Researcher: The target is a DUF47 domain-containing protein, and the site is a largely helical surface crowded with charged side chains. How does an antibody Fv grip groups that water already solvates so well?
The target sequence is: MKLSLVPRERRFYDLFKQQGQLVSETLTELSKSLLEGRSRHPRLRDLEHRCDDVTHEIYELVNRTFVAPMESEDILLLASTVDDVVDLAEEVGDKMELYRVTEVTEPAKAFGECLAEAGIELARALEDLESFNELEARRLEIHRLENEGDRISREALGAMFEGNGLSAAHLIKWKDLYDLLEETMDTCEHVANVLETISIKNA
The starting design is: VH: QVQLVQSGAEVKKPGASVKVSCKAFGYTFIFYDIHWVRQAPGQGLEWVGWIYPEDGNTNYAQKFQGRVTMTRDTSISTAYMELSRLRSDDTAVYYCARFSDFPVAPGGFAYWGQGTMVTVSS VL: DIQMTQSPSSVSASVGDRVTIACRASQSNIAYLNWYQQRPGKAPQLLIYALSSLHSGVPSRFSGSGSGTDFTLTINSLQPEDFATYYCQQDYRGIATFGGGTKLEIK

The predicted pose of the binder on its target:
Amino acid sequence: MKLSLVPRERRFYDLFKQQGQLVSETLTELSKSLLEGRSRHPRLRDLEHRCDDVTHEIYELVNRTFVAPMESEDILLLASTVDDVVDLAEEVGDKMELYRVTEVTEPAKAFGECLAEAGIELARALEDLESFNELEARRLEIHRLENEGDRISREALGAMFEGNGLSAAHLIKWKDLYDLLEETMDTCEHVANVLETISIKNA
Amino acid sequence: QVQLVQSGAEVKKPGASVKVSCKAFGYTFIFYDIHWVRQAPGQGLEWVGWIYPEDGNTNYAQKFQGRVTMTRDTSISTAYMELSRLRSDDTAVYYCARFSDFPVAPGGFAYWGQGTMVTVSS
Amino acid sequence: DIQMTQSPSSVSASVGDRVTIACRASQSNIAYLNWYQQRPGKAPQLLIYALSSLHSGVPSRFSGSGSGTDFTLTINSLQPEDFATYYCQQDYRGIATFGGGTKLEIK
């Protein structure tokens, strides 16, 4: 174990800030990938590995800390839920490569933009974890983005069923990709809800 | 420490081509877009386009479509911008630039090359 | 394509003054706006990203704000080293667009 010059309480906040930066960077890369119609999977996997490392460092710090800034259960839940966002974004990139996606639908590009915006809100919320500064406003914005994502995917899926010439393979591919995008956004909202619960417990 | 180092000044005649290089240091070259931005004397900044070095994908401003080609050599961490059929109004300083890795994307152009003066005159 | 309009094109101010520079986008769906400082003969330097976040090492006298199509850069208590040209810029759908620039002259 390396000795830290930063107090252990401050180290938790620094690690969560790093997680938030990685979430925002990952969701921005995913948005670029969708816009370009190219998976950018090697970059997404690099970001996923880096986030996994930060997450495991949080887990190790929990095991070695007598006095944590919040309940250990809440620290572990927050860290794992944040990590799940990055994991899901990498999976979208993997699926784009697996399915040989070369043309991305306009709704999927719009969904990616919503995800990048949610990532920014999460990064700022995690940066301000110590104070919960503006958490309610950020949670409301993430909720709005989740609603927008739901609207986008529902309209896109509905439009695909109106087209009588689409292959079953094409429909299954895009249904799978939209479901994964929705799961990614749902997980962003779950992080915001975990943060709200933590803020209430520590008020 | 991220650093972008560009090739030296060029003087060209109308109708010629110019190729400017941008060598990257201090980061994983293939994972970050390299943007090109130019600035005519006494004028503002004008975006030319970007290249993603991992796969070589590019996106060019519409004004430059058909005249600009961006390439890279990943073995020496170097990006290139070639502009053809030069005109006198292509006289400018050409910069390469890269976005910040963090803290919040998109982070803006945090890293810039020193610039390459390209002069087009008869 | 989105157009970015900066105003004023130049401004003269004294040390200690508060200066505000405006940037206007042609469309209201701009997600993020960045600000740059450029000293004569030098490459631009990032000041503010994502509307209001200060880049590392930028003094707190600089701030950014705005919403919709209207954005501002504010310099509180102008210093002699703030003599430069300032640019706004946005990145939207893989296209970067710069404002025309604002030259700040110290008197």

Modeller: It has to repay the cost of displacing that water, by pairing polar groups and burying nonpolar surface. All the structures and binding outcomes here are computed predictions, not measurements. I call binder residues heavy or light, numbered sequentially along each chain, and the baseline is the best design so far.

Researcher: The first trial changes light Ala31 to Tyr, in CDR-L1. Is that a stronger binder than the start?

Modeller: Yes, it is predicted to be stronger, and it becomes the baseline. Alanine only grazes target Glu117. Tyrosine lies against target Glu117, Ile120 and Glu121 and hydrogen-bonds to Glu121 and Glu141. Its ring probably buries helix surface while its hydroxyl suits the acidic surroundings.

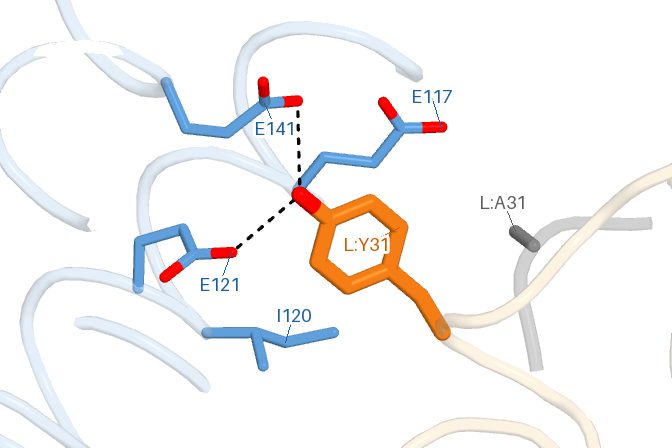
Light Ala31 to Tyr with target Glu117, Ile120, Glu121 and Glu141, showing the old side chain in gray, the new in orange and target residues in blue. Only one of the repeated predictions is pictured each time, with dashes for its possible hydrogen bonds; the discussion ignores those that don't recur across predictions.

Researcher: Does heavy Pro103 to Gln, in CDR-H3, retain less affinity than the baseline?

Modeller: Yes, far less, by prediction. Proline brushes target Gln21 and Ser24, and glutamine only Gln21. The binder also shifts, and light Tyr31 loses its packing against target Glu121. With so little direct contact, proline may matter mainly by shaping the loop.

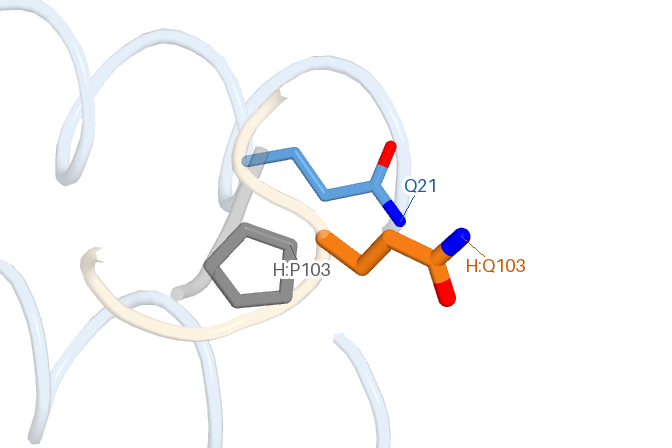
Heavy Pro103 to Gln, with target Gln21.

Researcher: Does heavy Glu54 to Met, in CDR-H2, do anything to binding at all?

Modeller: Yes, it greatly weakens predicted binding. Both side chains rest on target Pro42, so the contacts don't explain the drop. Losing a negative charge near an arginine-rich stretch of the target is one possibility.

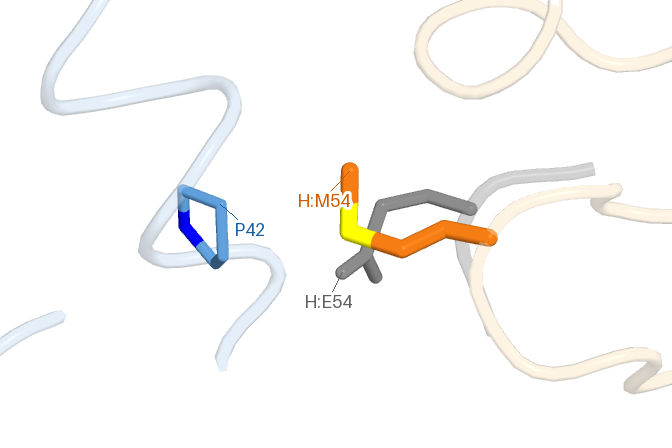
Heavy Glu54 to Met, with target Pro42.

Researcher: Suppose the change is heavy Glu54 to Asn. What happens to binding?

Modeller: Computed binding decreases, so glutamate stays. The shorter asparagine hardly reaches target Pro42, while heavy Asp33 loses its salt bridge to target Lys32 and sits near the like-charged target Glu36. Both replacements remove the acid, which fits a role for its charge.

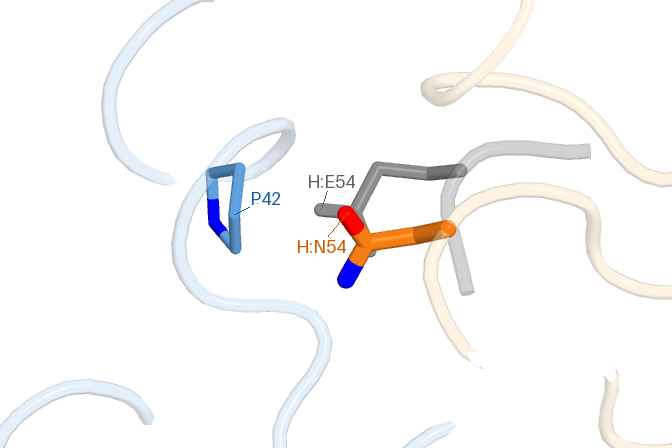
Heavy Glu54 to Asn, with target Pro42.

Researcher: How would you classify light Ala50 to Trp, in CDR-L2: enhancing, neutral or detrimental?

Modeller: Detrimental to predicted affinity. The backbone hydrogen bond to target Arg124 survives, and tryptophan adds contact with target Ile120. However, heavy Pro106 comes off target Thr28, and light Tyr31 loses its hydrogen bond to target Glu141. The bulky ring seems to gain its contact at its neighbours' expense.

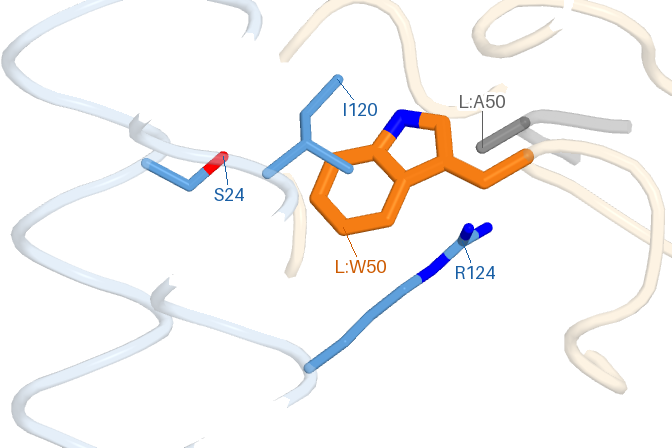
Light Ala50 to Trp, with target Ser24, Ile120 and Arg124.

Researcher: Does light Gly94 to Leu, in CDR-L3, make a stronger binder than the baseline?

Modeller: Yes, stronger as modelled, and the change is carried forward. Glycine skims target Leu35, whereas leucine nestles against both Leu35 and Lys32. Heavy Asn57 also gains a hydrogen bond to target Glu36. Leucine plausibly suits this spot because a lysine's hydrocarbon stem can extend a small nonpolar patch.

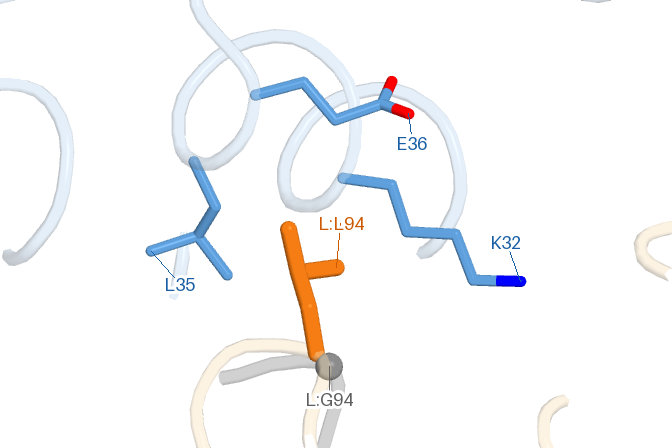
Light Gly94 to Leu, with target Lys32, Leu35 and Glu36.

Researcher: Does heavy Val104 to Gly, in CDR-H3, retain less affinity?

Modeller: No, predicted affinity is about the same, and the baseline keeps valine. Its packing against target Ile120 gives way to glancing contacts with target Ser24, Ile120, Ala123 and Arg124. The valine side chain therefore appears dispensable.

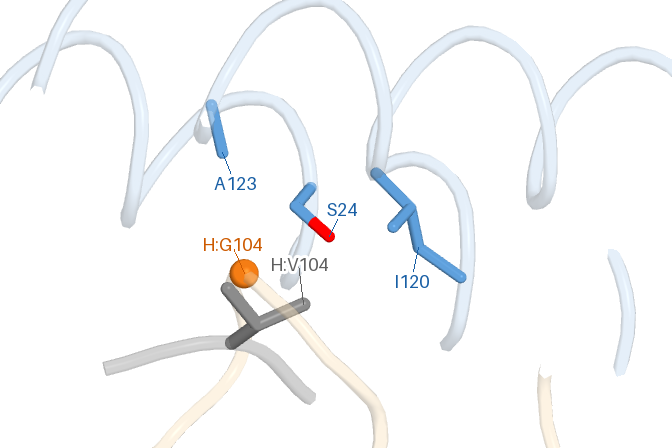
Heavy Val104 to Gly, with target Ser24, Ile120 and Ala123.

Researcher: Does heavy Phe31 to Glu, in CDR-H1, affect binding at all?

Modeller: Yes, it sharply weakens computed binding. Phenylalanine covers target Pro42, Arg43 and Asp46. Glutamate forms salt bridges with target Arg43 and Arg50, but keeps only the Arg43 packing and brings its charge close to Asp46. The new ion pairs apparently cannot offset the lost ring and the repulsion.

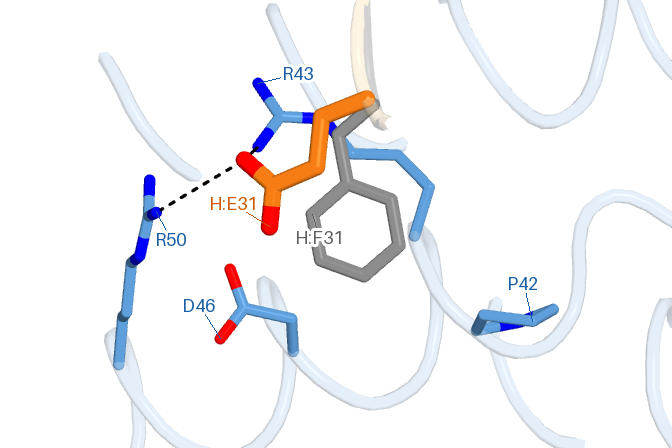
Heavy Phe31 to Glu, with target Pro42, Arg43, Asp46 and Arg50.

Researcher: What happens if a trial combines heavy Asp101 to Glu, in CDR-H3, with light Leu51 to Gly, in CDR-L2?

Modeller: Predicted binding stays put, and neither change is adopted here. Either acid at heavy 101 only grazes target Glu25, and neither residue at light 51 has a lasting target contact. Light Asn29 gains a hydrogen bond to target Glu117 while light Tyr31 loses its bond to target Glu141, perhaps an even trade.

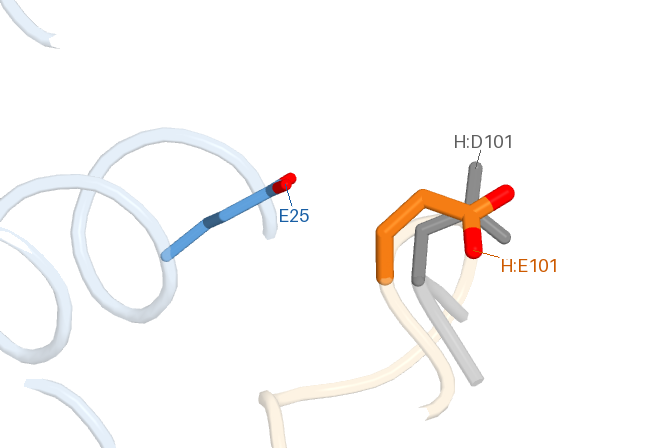
Heavy Asp101 to Glu, with target Glu25.

Researcher: Take heavy Phe31 to Trp together with heavy Asp101 to Glu. Enhancing, neutral or detrimental?

Modeller: Enhancing, in the prediction, and both enter the baseline. Tryptophan covers target Pro42, Arg43 and Asp46 as phenylalanine does, and heavy Glu101 now settles against target Glu25, which aspartate scarcely reaches. A broader ring and a longer side chain could each improve the fit, but neither is tested alone, so the credit belongs to the pair.

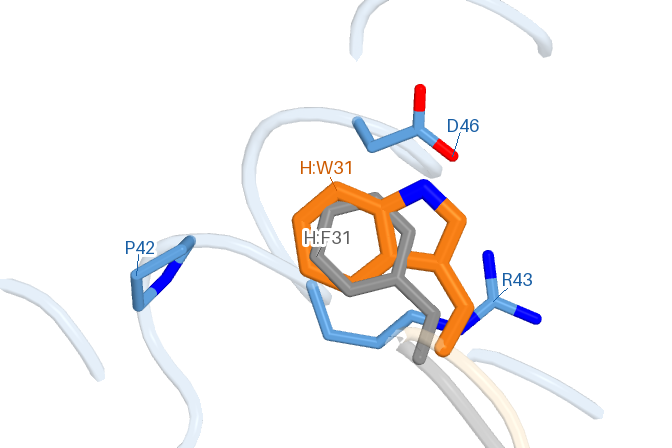
Heavy Phe31 to Trp, with target Pro42, Arg43 and Asp46.

Researcher: Is the variant with heavy Tyr32 to Lys, in CDR-H1, a stronger binder than that baseline?

Modeller: No, it is predicted to be about equivalent, and tyrosine stays. Tyrosine hydrogen-bonds to target Arg43. Lysine instead forms a salt bridge with target Glu25 but puts a positive charge near Arg43. Hydrogen bonds from heavy Asn57 to target Glu36 and from the heavy Ala105 backbone to target Thr28 also disappear, so gains and losses may cancel.

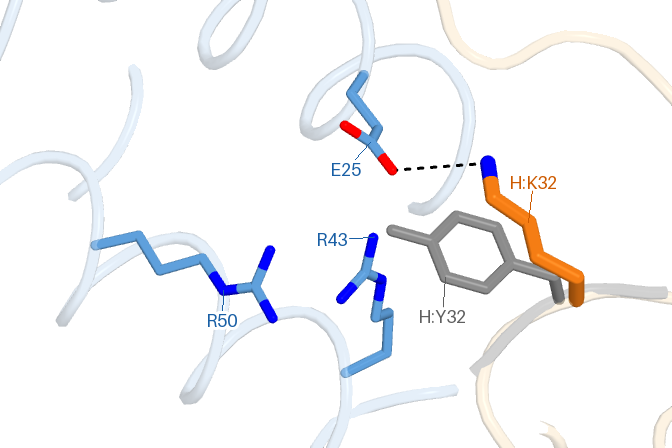
Heavy Tyr32 to Lys, with target Glu25, Arg43 and Arg50.

Researcher: With light Tyr31 to Arg and light Leu94 to Val together, does the binder retain less affinity?

Modeller: Yes, it is expected to retain much less. Arginine makes a salt bridge to target Glu117 but gives up tyrosine's packing and hydrogen bonds. Valine keeps target Leu35 but loses leucine's reach to target Lys32 and Glu36. The light Ala50 backbone also releases target Arg124. Both changes shrink the packing, and either could be responsible.

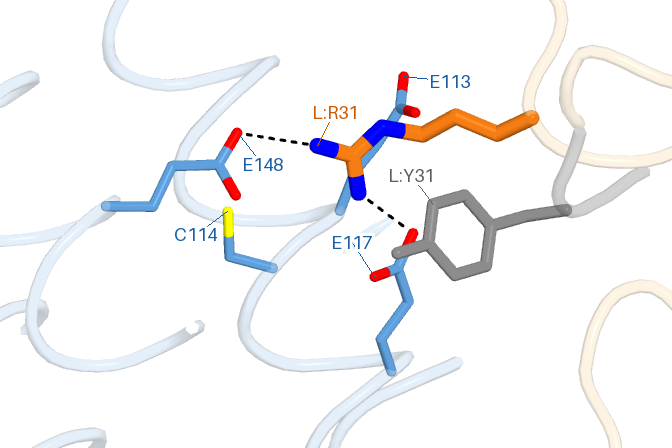
Light Tyr31 to Arg, with the old binder laid onto the new pose, beside target Glu113, Cys114, Glu117 and Glu148.

Researcher: Does light Ser52 to Glu, in CDR-L2, do anything to binding?

Modeller: Not really, it is modelled as neutral, and serine stays. Neither residue engages the target consistently, which may explain the tolerance. The backbone hydrogen bond between light Ala50 and target Arg124 is lost without evident cost.

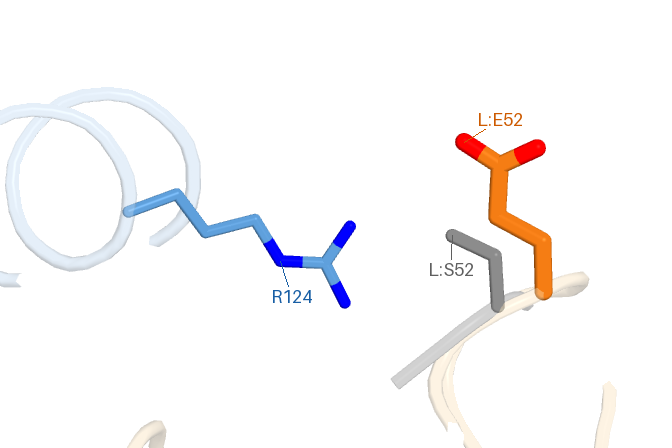
Light Ser52 to Glu, with target Arg124.

Researcher: What happens to binding on changing heavy Val104 to Asp?

Modeller: Predicted binding decreases steeply. Valine sits against target Ile120 and Ala123, while aspartate finds no stable partner. Nearby, heavy Glu101 and Ala105 come off target Glu25, and Ala105 loses its backbone hydrogen bond to target Ser24. Heavy Glu101 instead pairs with target Lys32, close to the like-charged target Glu29. Since glycine is tolerated in an earlier baseline, the likely trouble is a charge facing a nonpolar patch, more than the loss of valine.

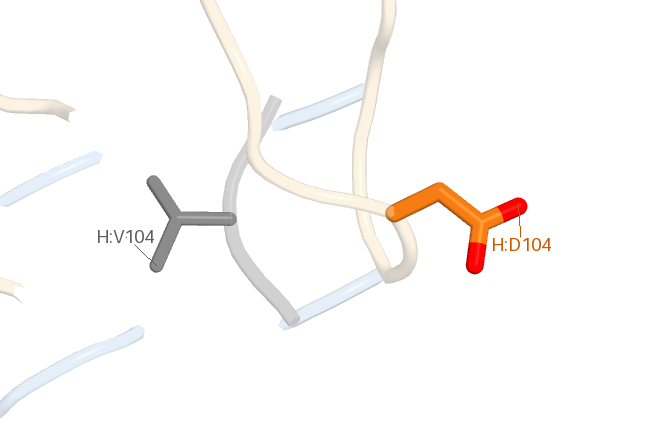
Heavy Val104 to Asp, with the old binder laid onto the new pose and no target residue close enough to draw.

Researcher: Which design ranks best overall?

Modeller: The one carrying light Ala31 to Tyr, light Gly94 to Leu, heavy Phe31 to Trp and heavy Asp101 to Glu. It is predicted to bind far better than the start, and its interface is modelled with confidence.
Its sequence is: VH: QVQLVQSGAEVKKPGASVKVSCKAFGYTFIWYDIHWVRQAPGQGLEWVGWIYPEDGNTNYAQKFQGRVTMTRDTSISTAYMELSRLRSDDTAVYYCARFSEFPVAPGGFAYWGQGTMVTVSS VL: DIQMTQSPSSVSASVGDRVTIACRASQSNIYYLNWYQQRPGKAPQLLIYALSSLHSGVPSRFSGSGSGTDFTLTINSLQPEDFATYYCQQDYRLIATFGGGTKLEIK

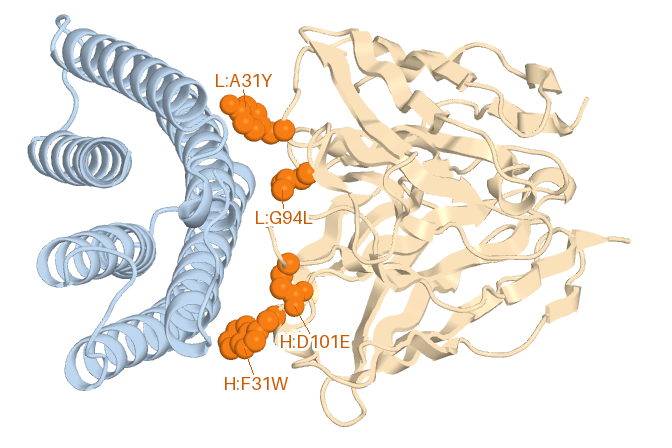
The whole final complex, with the target in pale blue, the binder in pale orange and the side chains that differ from the start as orange spheres.

Researcher: So what does this target want from a binder?

Modeller: The predictions favor broad packing, even over charged residues. That means tyrosine at light 31, lying over target Ile120 and bonding to nearby glutamates, and leucine at light 94 against target Lys32 and Leu35. Heavy 31 does best with an aromatic ring over target Pro42, Arg43 and Asp46, with tryptophan ranking highest in combination with heavy Glu101.

Around these, the best design keeps complementary charges: heavy Asp33 with target Lys32 and Arg40, heavy Asp55 with target Arg38, and light Arg93 with target Glu106 and Glu113, though no trial changes those residues. The predictions also favor keeping proline at heavy 103, glutamate at heavy 54, a small residue at light 50, and valine or glycine at heavy 104. They argue against bulk that disturbs neighbouring contacts, an acid facing target Ile120 and Ala123, and trading a well-packed ring for salt bridges.